Nanobody substitutions against pyridoxamine 5'-phosphate oxidase

The target was pyridoxamine 5'-phosphate oxidase from Micrococcales.

Target sequence: MSSQTHATADQLDTIRSIMKSTRIAMLTTIEASGALHSHPMTVQEADFDGDCWFLASDTADAVQQLQAHPHVNVSYSGSSQWLSLAGTAEVVRDQAKKSELWGSFTDVWFEGGETDPSIVLIHVKADSAQYWESPGKVATLVGVVAAKVTGDEPKTGSSESVTV

Starting nanobody, numbered sequentially along the chain: QVQLVESGGGLVQAGDSLRVSCAGSGFTSNYRLMGWFRQAPGKEREFVASISDGGNIYYADSVRGRFTISRDNAESMMYLQMNSLKPEDTAVYYCAAVPKDDEYPPFGGLKYYWGQGTQVTVSS

In silico complex, binder last:
Amino acid sequence: MSSQTHATADQLDTIRSIMKSTRIAMLTTIEASGALHSHPMTVQEADFDGDCWFLASDTADAVQQLQAHPHVNVSYSGSSQWLSLAGTAEVVRDQAKKSELWGSFTDVWFEGGETDPSIVLIHVKADSAQYWESPGKVATLVGVVAAKVTGDEPKTGSSESVTV
Amino acid sequence: QVQLVESGGGLVQAGDSLRVSCAGSGFTSNYRLMGWFRQAPGKEREFVASISDGGNIYYADSVRGRFTISRDNAESMMYLQMNSLKPEDTAVYYCAAVPKDDEYPPFGGLKYYWGQGTQVTVSS
Repeated sequence: MSSQTHATADQLDTIRSIMKSTRIAMLTTIEASGALHSHPMTVQEADFDGDCWFLASDTADAVQQLQAHPHVNVSYSGSSQWLSLAGTAEVVRDQAKKSELWGSFTDVWFEGGETDPSIVLIHVKADSAQYWESPGKVATLVGVVAAKVTGDEPKTGSSESVTV
Repeated sequence: QVQLVESGGGLVQAGDSLRVSCAGSGFTSNYRLMGWFRQAPGKEREFVASISDGGNIYYADSVRGRFTISRDNAESMMYLQMNSLKPEDTAVYYCAAVPKDDEYPPFGGLKYYWGQGTQVTVSS
């Protein structure tokens, strides 16, 4: 990795706006064979700060696949804006966080209810993001790992925009 | 058609043990997830315990250490051993299952087939 940027406040606001306007994200995982599979996920929150969260049964293929191969993509597709997040995923068992994200929509899809421990959180740490907006804006963002890639010290955070 | 039939409920005293069973029919494969739920009068159905085809076992906090779930995949049977029963455990106990052959619901969700229930009553 020879290039890095941190997201500006305006870029984060744009990402949050795309997430707010998108009800369904596609989570893409890697099988052991190297095949890619995409899974629809409900968008649970819009206050993106480098992380995103999903609910899933721990028996779902996506959960088993991301535990074996944690590199994932999350994509959001709307009528005039699109977002691609590249990052790593993990399974989290945290009842307080699950309760925070739980709502009436989730009751419809998760018959075991909020207290069912087989319903887990998928936590995605975004390493980079790219978004497109009509008309004609494109941005590529690199997460907080910029200091590790460039050798810069991340005392207060540094960022630069990359346009492709 | 998937059908689940519970048995083994009854009336017991506080501190006693009881084993409930669930027999499945109408399918040809192992379950992806099987579990027990319960419903006391005037309350919503609540999770009790589950077991996945990978062998992960989950318990509600209120029963952990007292109840043991197990299953026999070859016979399509599931069991709930309930020890140290309390009056608060009084409920209709429902067997629930997700067959391995069923389509995944969208959004990583869970859809169960439900049994008719068996009554467990714990007197003080």

Every gain, loss or lack of change described here was computed rather than measured, as were the structures.

1. L33F, in the binder's CDR1, was predicted to diminish binding sharply relative to the starting design. The leucine had rested against target T59, and with phenylalanine the nanobody could not be placed with confidence. A rigid aromatic ring may fit poorly against this polar loop.

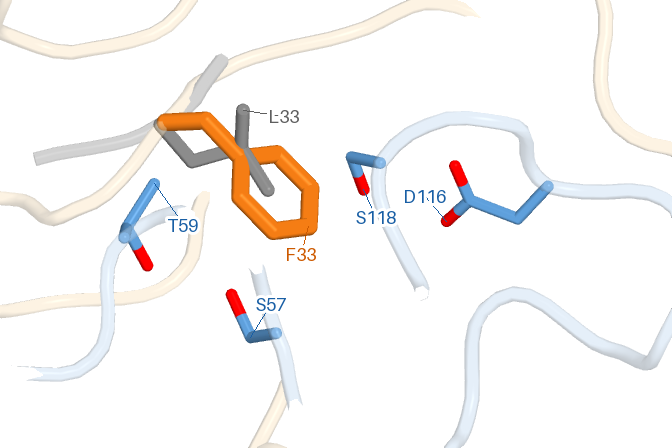
L33F laid onto the earlier pose, with the old side chain gray, the new one orange, and target S57, T59, D116 and S118 blue. The close-ups each come from a single predicted structure, whose polar contacts are dashed; the text goes by what most predictions agree on, which may be fewer bonds.

2. L33H+P106Y+G109W was predicted to be strongly deleterious. Binder L33 had touched target T59, while in CDR3, P106 had lain against target W109 and G109 had grazed target S57, W109 and F110. No reliable pose emerged. The large rings could have crowded CDR3, but their effects could not be separated from that of the histidine.

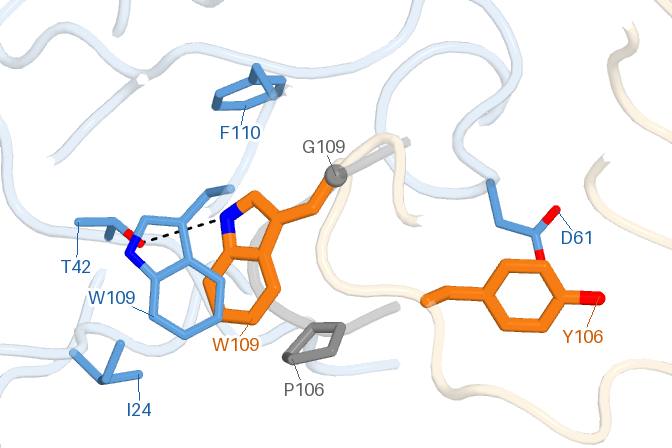
G109W and P106Y with target I24, T42, D61, W109 and F110.

3. N56Y+Y58N+Y112R greatly diminished predicted binding. In CDR2, N56 had only brushed target D58, whereas Y58 had hydrogen-bonded to it and covered target P117 and S118. Y112 in CDR3 had formed hydrogen bonds with target E111 and D116. The variant's placement was uncertain, plausibly because both tyrosines were gone.

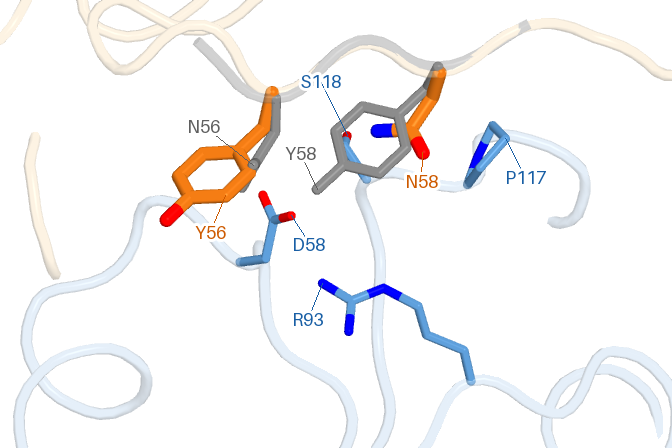
Y58N and N56Y superimposed on the earlier pose, beside target D58, R93, P117 and S118.

4. For L33I+G109A+L110K, the prediction was severely deleterious. Binder L110 had nestled against target S57 and I119 while its backbone paired with that of target W109 and E111. A charge in that spot could be costly, although the variant had no trustworthy pose and the substitutions at 33 and 109 may have contributed.

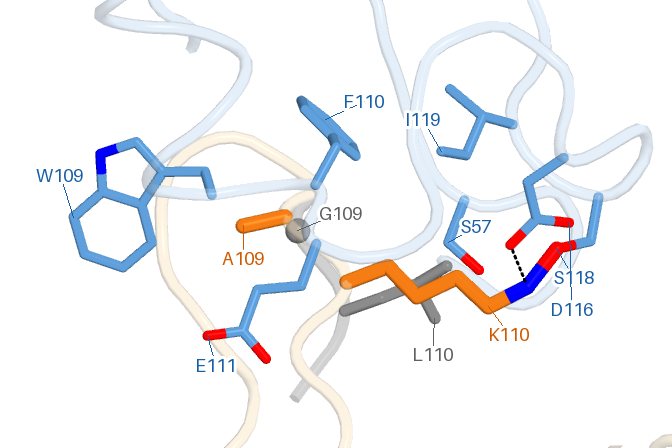
L110K and G109A among target S57, W109, F110, E111 and I119.

5. P106T alone was predicted to diminish binding substantially. The proline ring had leaned on target W109, and threonine left the complex poorly defined. A small, polar, beta-branched residue probably makes a poorer partner for the indole, and it might also alter the shape of CDR3.

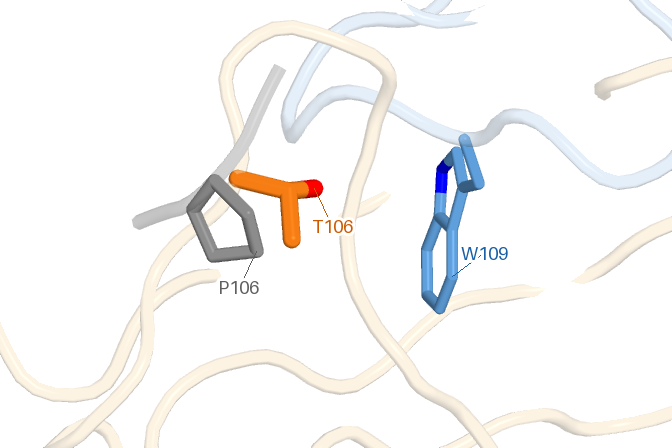
P106T beside target W109.

6. L33F+S50D+Y58E was predicted to be highly deleterious. Binder S50 had skimmed target S118, and Y58 had bonded to target D58, so the new carboxylates may have been repelled by an already acidic patch. There was no dependable pose to check this against, and L33F had caused a large drop by itself.

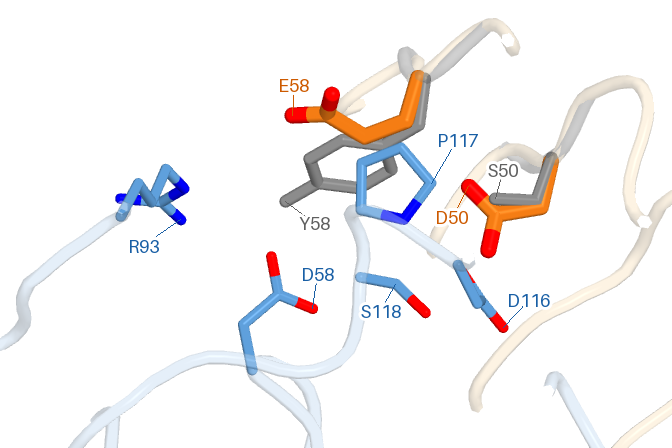
Y58E and S50D overlaid on the earlier pose, with target D58, R93, D116, P117 and S118.

7. With Y58L+P106I+L110F, predicted binding fell steeply. Leucine could not supply the hydrogen bond from binder Y58 to target D58, and the other substitutions reshaped the side chains meeting target W109, S57 and I119. Keeping those CDR3 positions hydrophobic did not secure a credible pose, though no single substitution could be blamed.

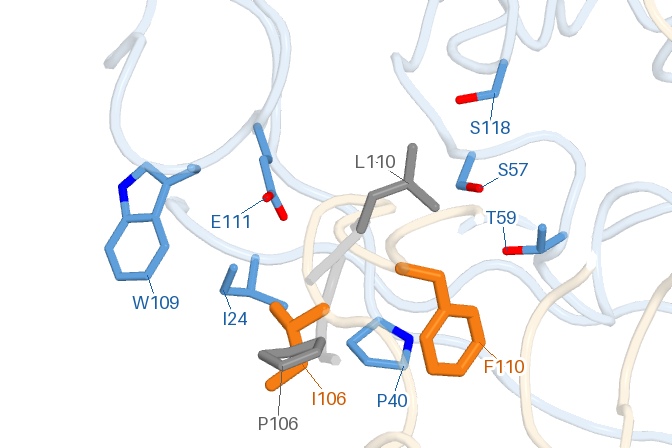
L110F and P106I with target I24, P40, S57, W109 and E111.

8. L33R+P105N+P106L was predicted to boost binding and replaced the starting design as the incumbent. Where leucine had simply touched target T59, R33 formed a salt bridge with target D58 and lay against S118. Binder L106 kept the contact with target W109, and position 105 had no steady partner before or after. Binder Y104 lost its hold on target D61, and F107 its backbone hydrogen bond to target P40. The new charge pair offered a plausible explanation for the gain, but it was not isolated.

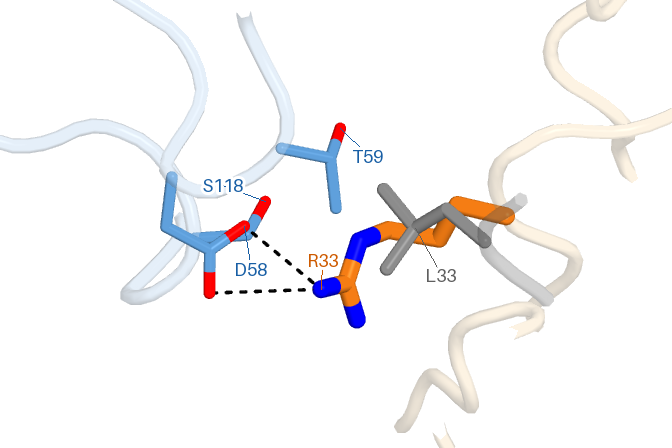
L33R with target D58, T59 and S118.

9. R32N was predicted to be roughly neutral and was not kept. In the incumbent, this CDR1 arginine had formed a salt bridge with target D61 and a hydrogen bond to the backbone of target T59. Asparagine still hydrogen-bonded to T59, suggesting that this particular salt bridge was dispensable.

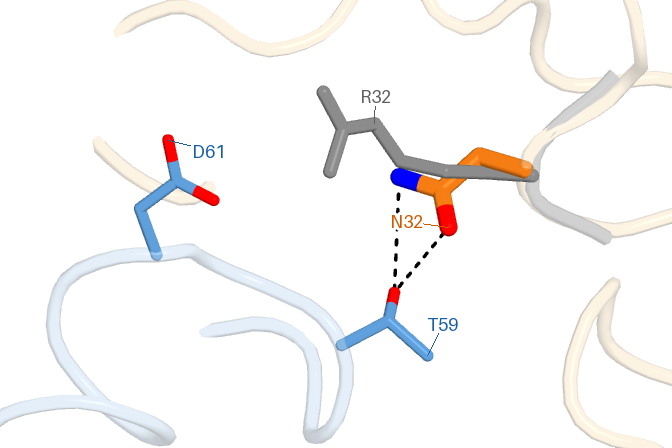
R32N beside target T59 and D61.

10. R33V diminished predicted binding. Valine gave up the salt bridge to target D58 and the packing against S118, scarcely reaching target T59, and the pose shifted. This supported a role for arginine's length and positive charge in the incumbent.

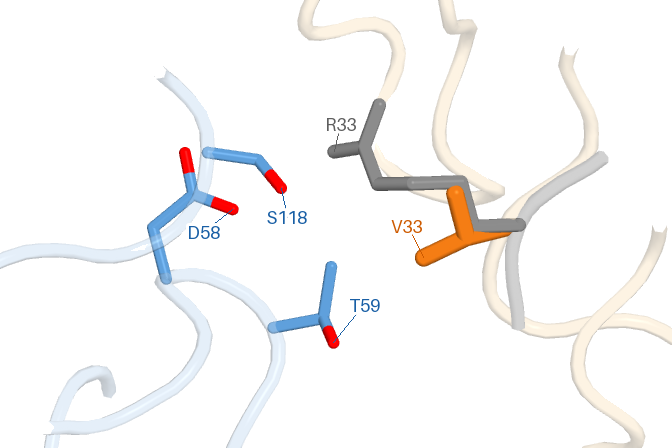
R33V near target D58, T59 and S118.

11. Y112F was predicted to be strongly deleterious. The tyrosine had hydrogen-bonded to target D116 and, through its backbone, to target E111. Removing only the hydroxyl left no convincing pose, which pointed to the bond with D116 as an important anchor.

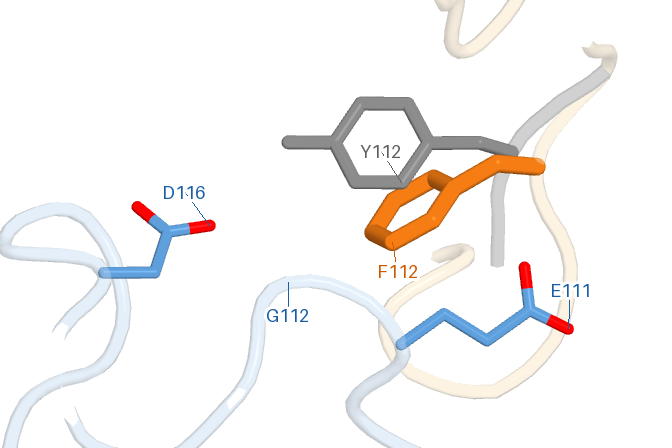
Y112F placed on the earlier pose, with target E111, G112 and D116.

12. R32Y+R33S+G108L was expected to diminish binding greatly. It removed the arginines that had paired with target D61 and D58, and added a side chain where binder G108 had bonded backbone to backbone with target S57. Such a close approach may require glycine, but the pose was unresolved and the loss of R33 could also have mattered.

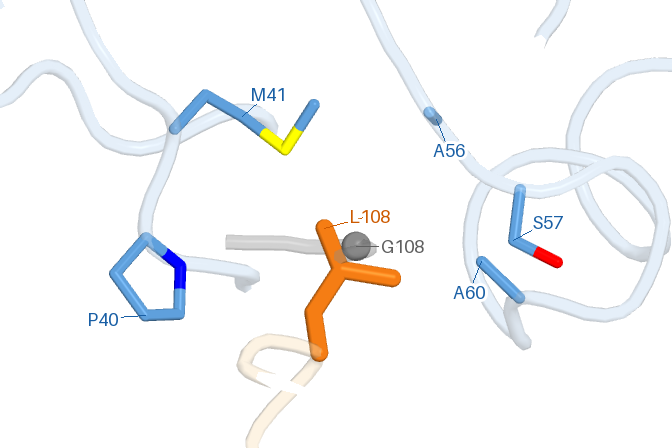
G108L set onto the earlier pose, among target P40, M41, A56, S57 and A60.

13. The prediction for N30G was essentially neutral, and the incumbent stayed. Neither residue at this CDR1 position made a persistent contact with the target, consistent with there being little to gain or lose.

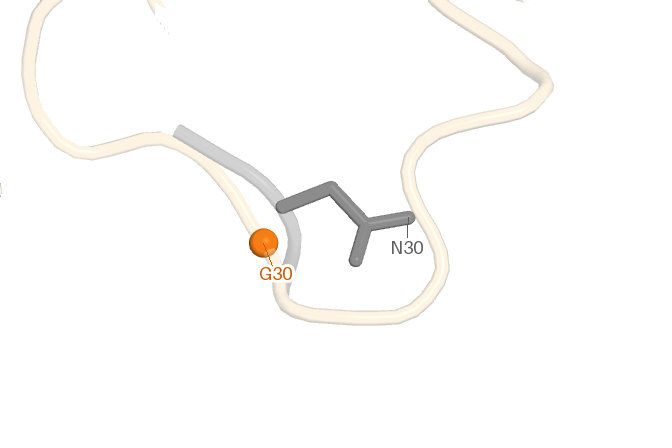
N30G, with no target residue near enough to be drawn.

14. L106Y+F107R+G108R brought a large loss of predicted binding. Binder F107 had occupied a hydrophobic patch formed by target I24, P40, M41 and W109, flanked by L106 on target W109 and G108 on target S57. Arginines would seem ill suited to both the nonpolar patch and the tight backbone pairing, although the variant could not be positioned well enough to tell.

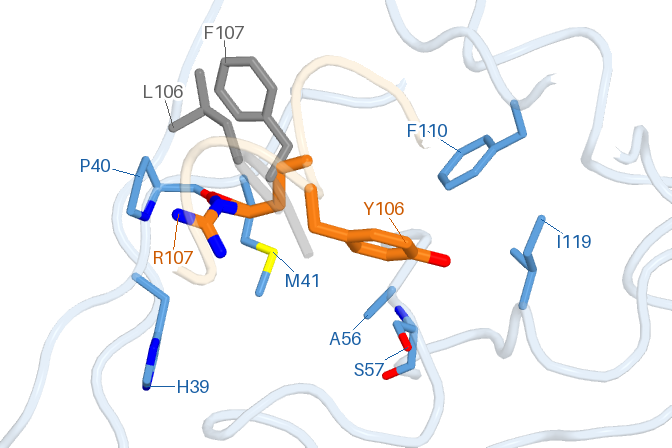
F107R and L106Y with target H39, P40, M41, S57, F110 and I119.

15. S52Y was predicted to be beneficial and became the incumbent. The CDR2 serine had hardly reached target T59, whereas tyrosine lay against target D58 and T59 and hydrogen-bonded to D58 and S118. Binder R33 gained hydrogen bonds to target S57 and T59, and framework F37 picked up target D116. Meanwhile, binder Y58 lost its contacts with target D58 and R93. The longer side chain apparently bridged a gap and took over part of Y58's role.

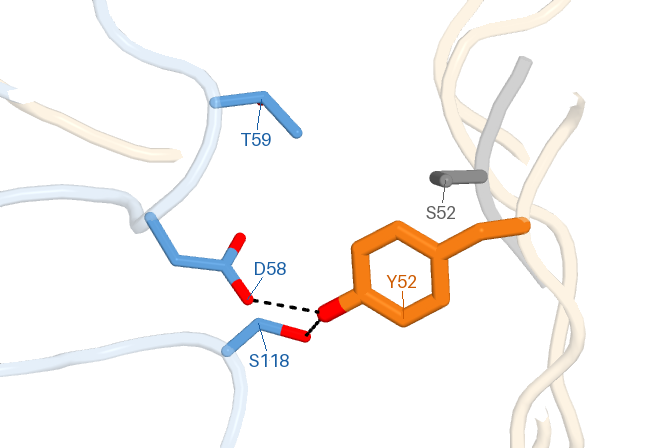
S52Y with target D58, T59 and S118.

16. G109H+K111N+Y112E was predicted to diminish binding drastically. Binder K111 had hydrogen-bonded to the backbone of target V108 and lain along target W109 and E111, but neither N111 nor H109 held a steady contact. Binder E112 met target F110 instead of E111 and D116. The pose moved, and R33 lost its bonds to target S57, D58 and T59. Repulsion of the new glutamate by the tyrosine's acidic partners may have been one cause.

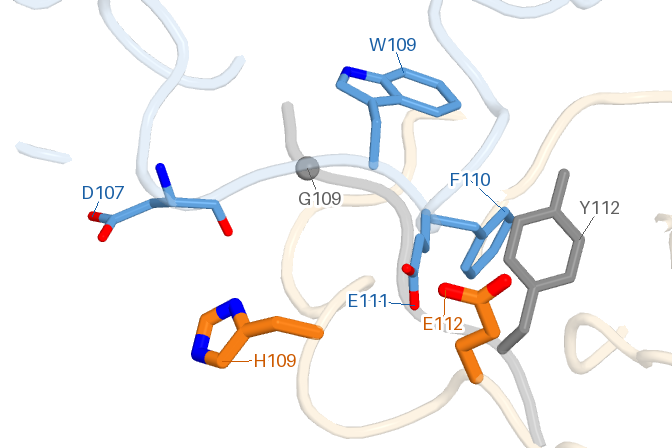
Y112E and G109H, with the old binder laid onto the new pose, near target D107, W109, F110 and E111.

17. K111E was predicted to be severely deleterious. The new glutamate still touched target E111, now bringing like charges together, and it lost the lysine's contacts with target V108 and W109. Binder Y52 also lost its hydrogen bond to target S118, and F107 its contact with target T42. Charge reversal seemed the simplest explanation.

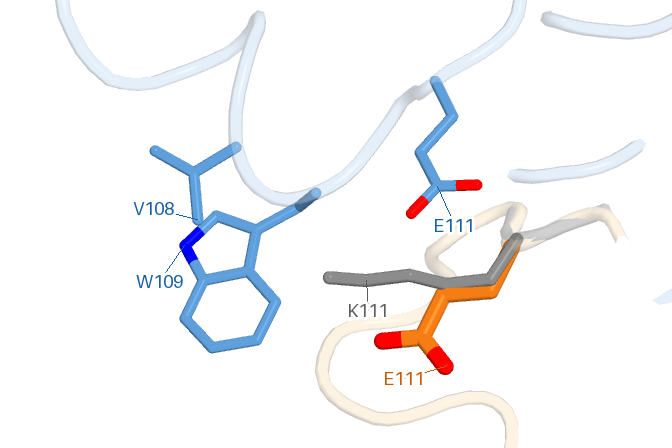
K111E beside target V108, W109 and E111.

18. G109K sharply diminished modelled binding. The glycine had made only glancing contact with target S57, W109 and F110, while lysine packed against W109. New hydrogen bonds joined binder R33, E103 and F107 to target S118, S57 and T42, respectively. However, binder L106 came off target W109, F107 left target M41, and Y52 lost its bond to target S118. Lysine probably displaced packing that was worth more than the added polar contacts.

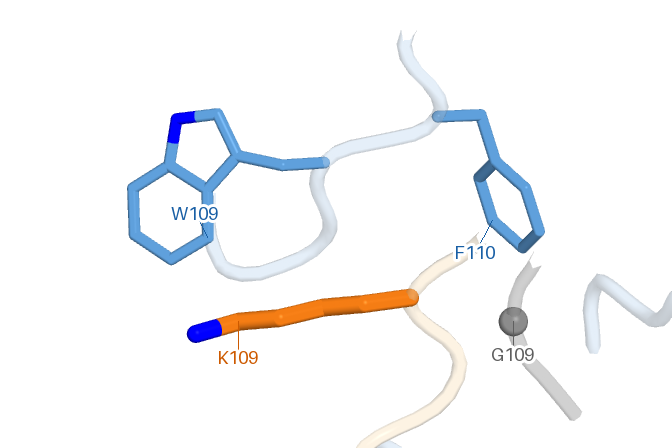
G109K next to target W109 and F110.

The best design overall was variant 15, carrying L33R+S52Y+P105N+P106L. It was predicted to bind far better than the starting nanobody, with moderate confidence in the modelled interface.

Final sequence: QVQLVESGGGLVQAGDSLRVSCAGSGFTSNYRRMGWFRQAPGKEREFVASIYDGGNIYYADSVRGRFTISRDNAESMMYLQMNSLKPEDTAVYYCAAVPKDDEYNLFGGLKYYWGQGTQVTVSS

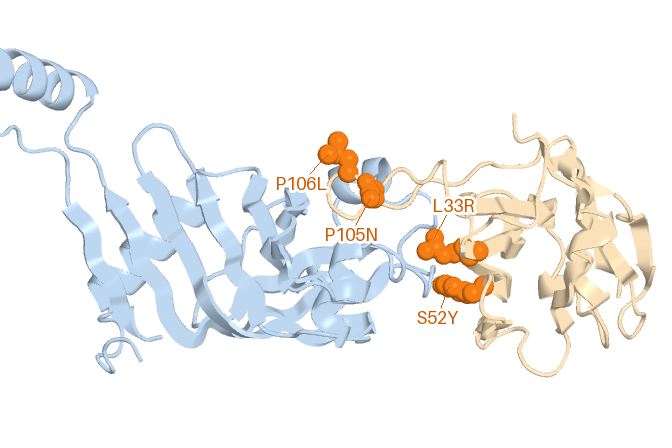
The final complex, with the target pale blue, the binder pale orange and the substituted side chains as orange spheres.

Taken together, the predictions favored a CDR3 combining nonpolar packing with close backbone pairing. Binder L106 met target W109, F107 covered the patch around target I24, P40 and M41, and L110 reached target I119. The backbones of binder G108 and L110 paired with the target's, as did that of F107 in the final model. Glycine looked safest at 108 and 109, although positions 107, 108 and 110 were only ever changed in combinations.

Around this core, the target's acidic loops were predicted to prefer positive charges and hydrogen-bond donors: binder R33 and Y52 at target D58, K111 beside target E111, and the Y112 hydroxyl at target D116. Binder positions 30 and 32 tolerated the substitutions tried. The predictions argued against phenylalanine or valine at 33, threonine at 106, bulk at 109, a negative charge at 111 and removal of the hydroxyl at 112.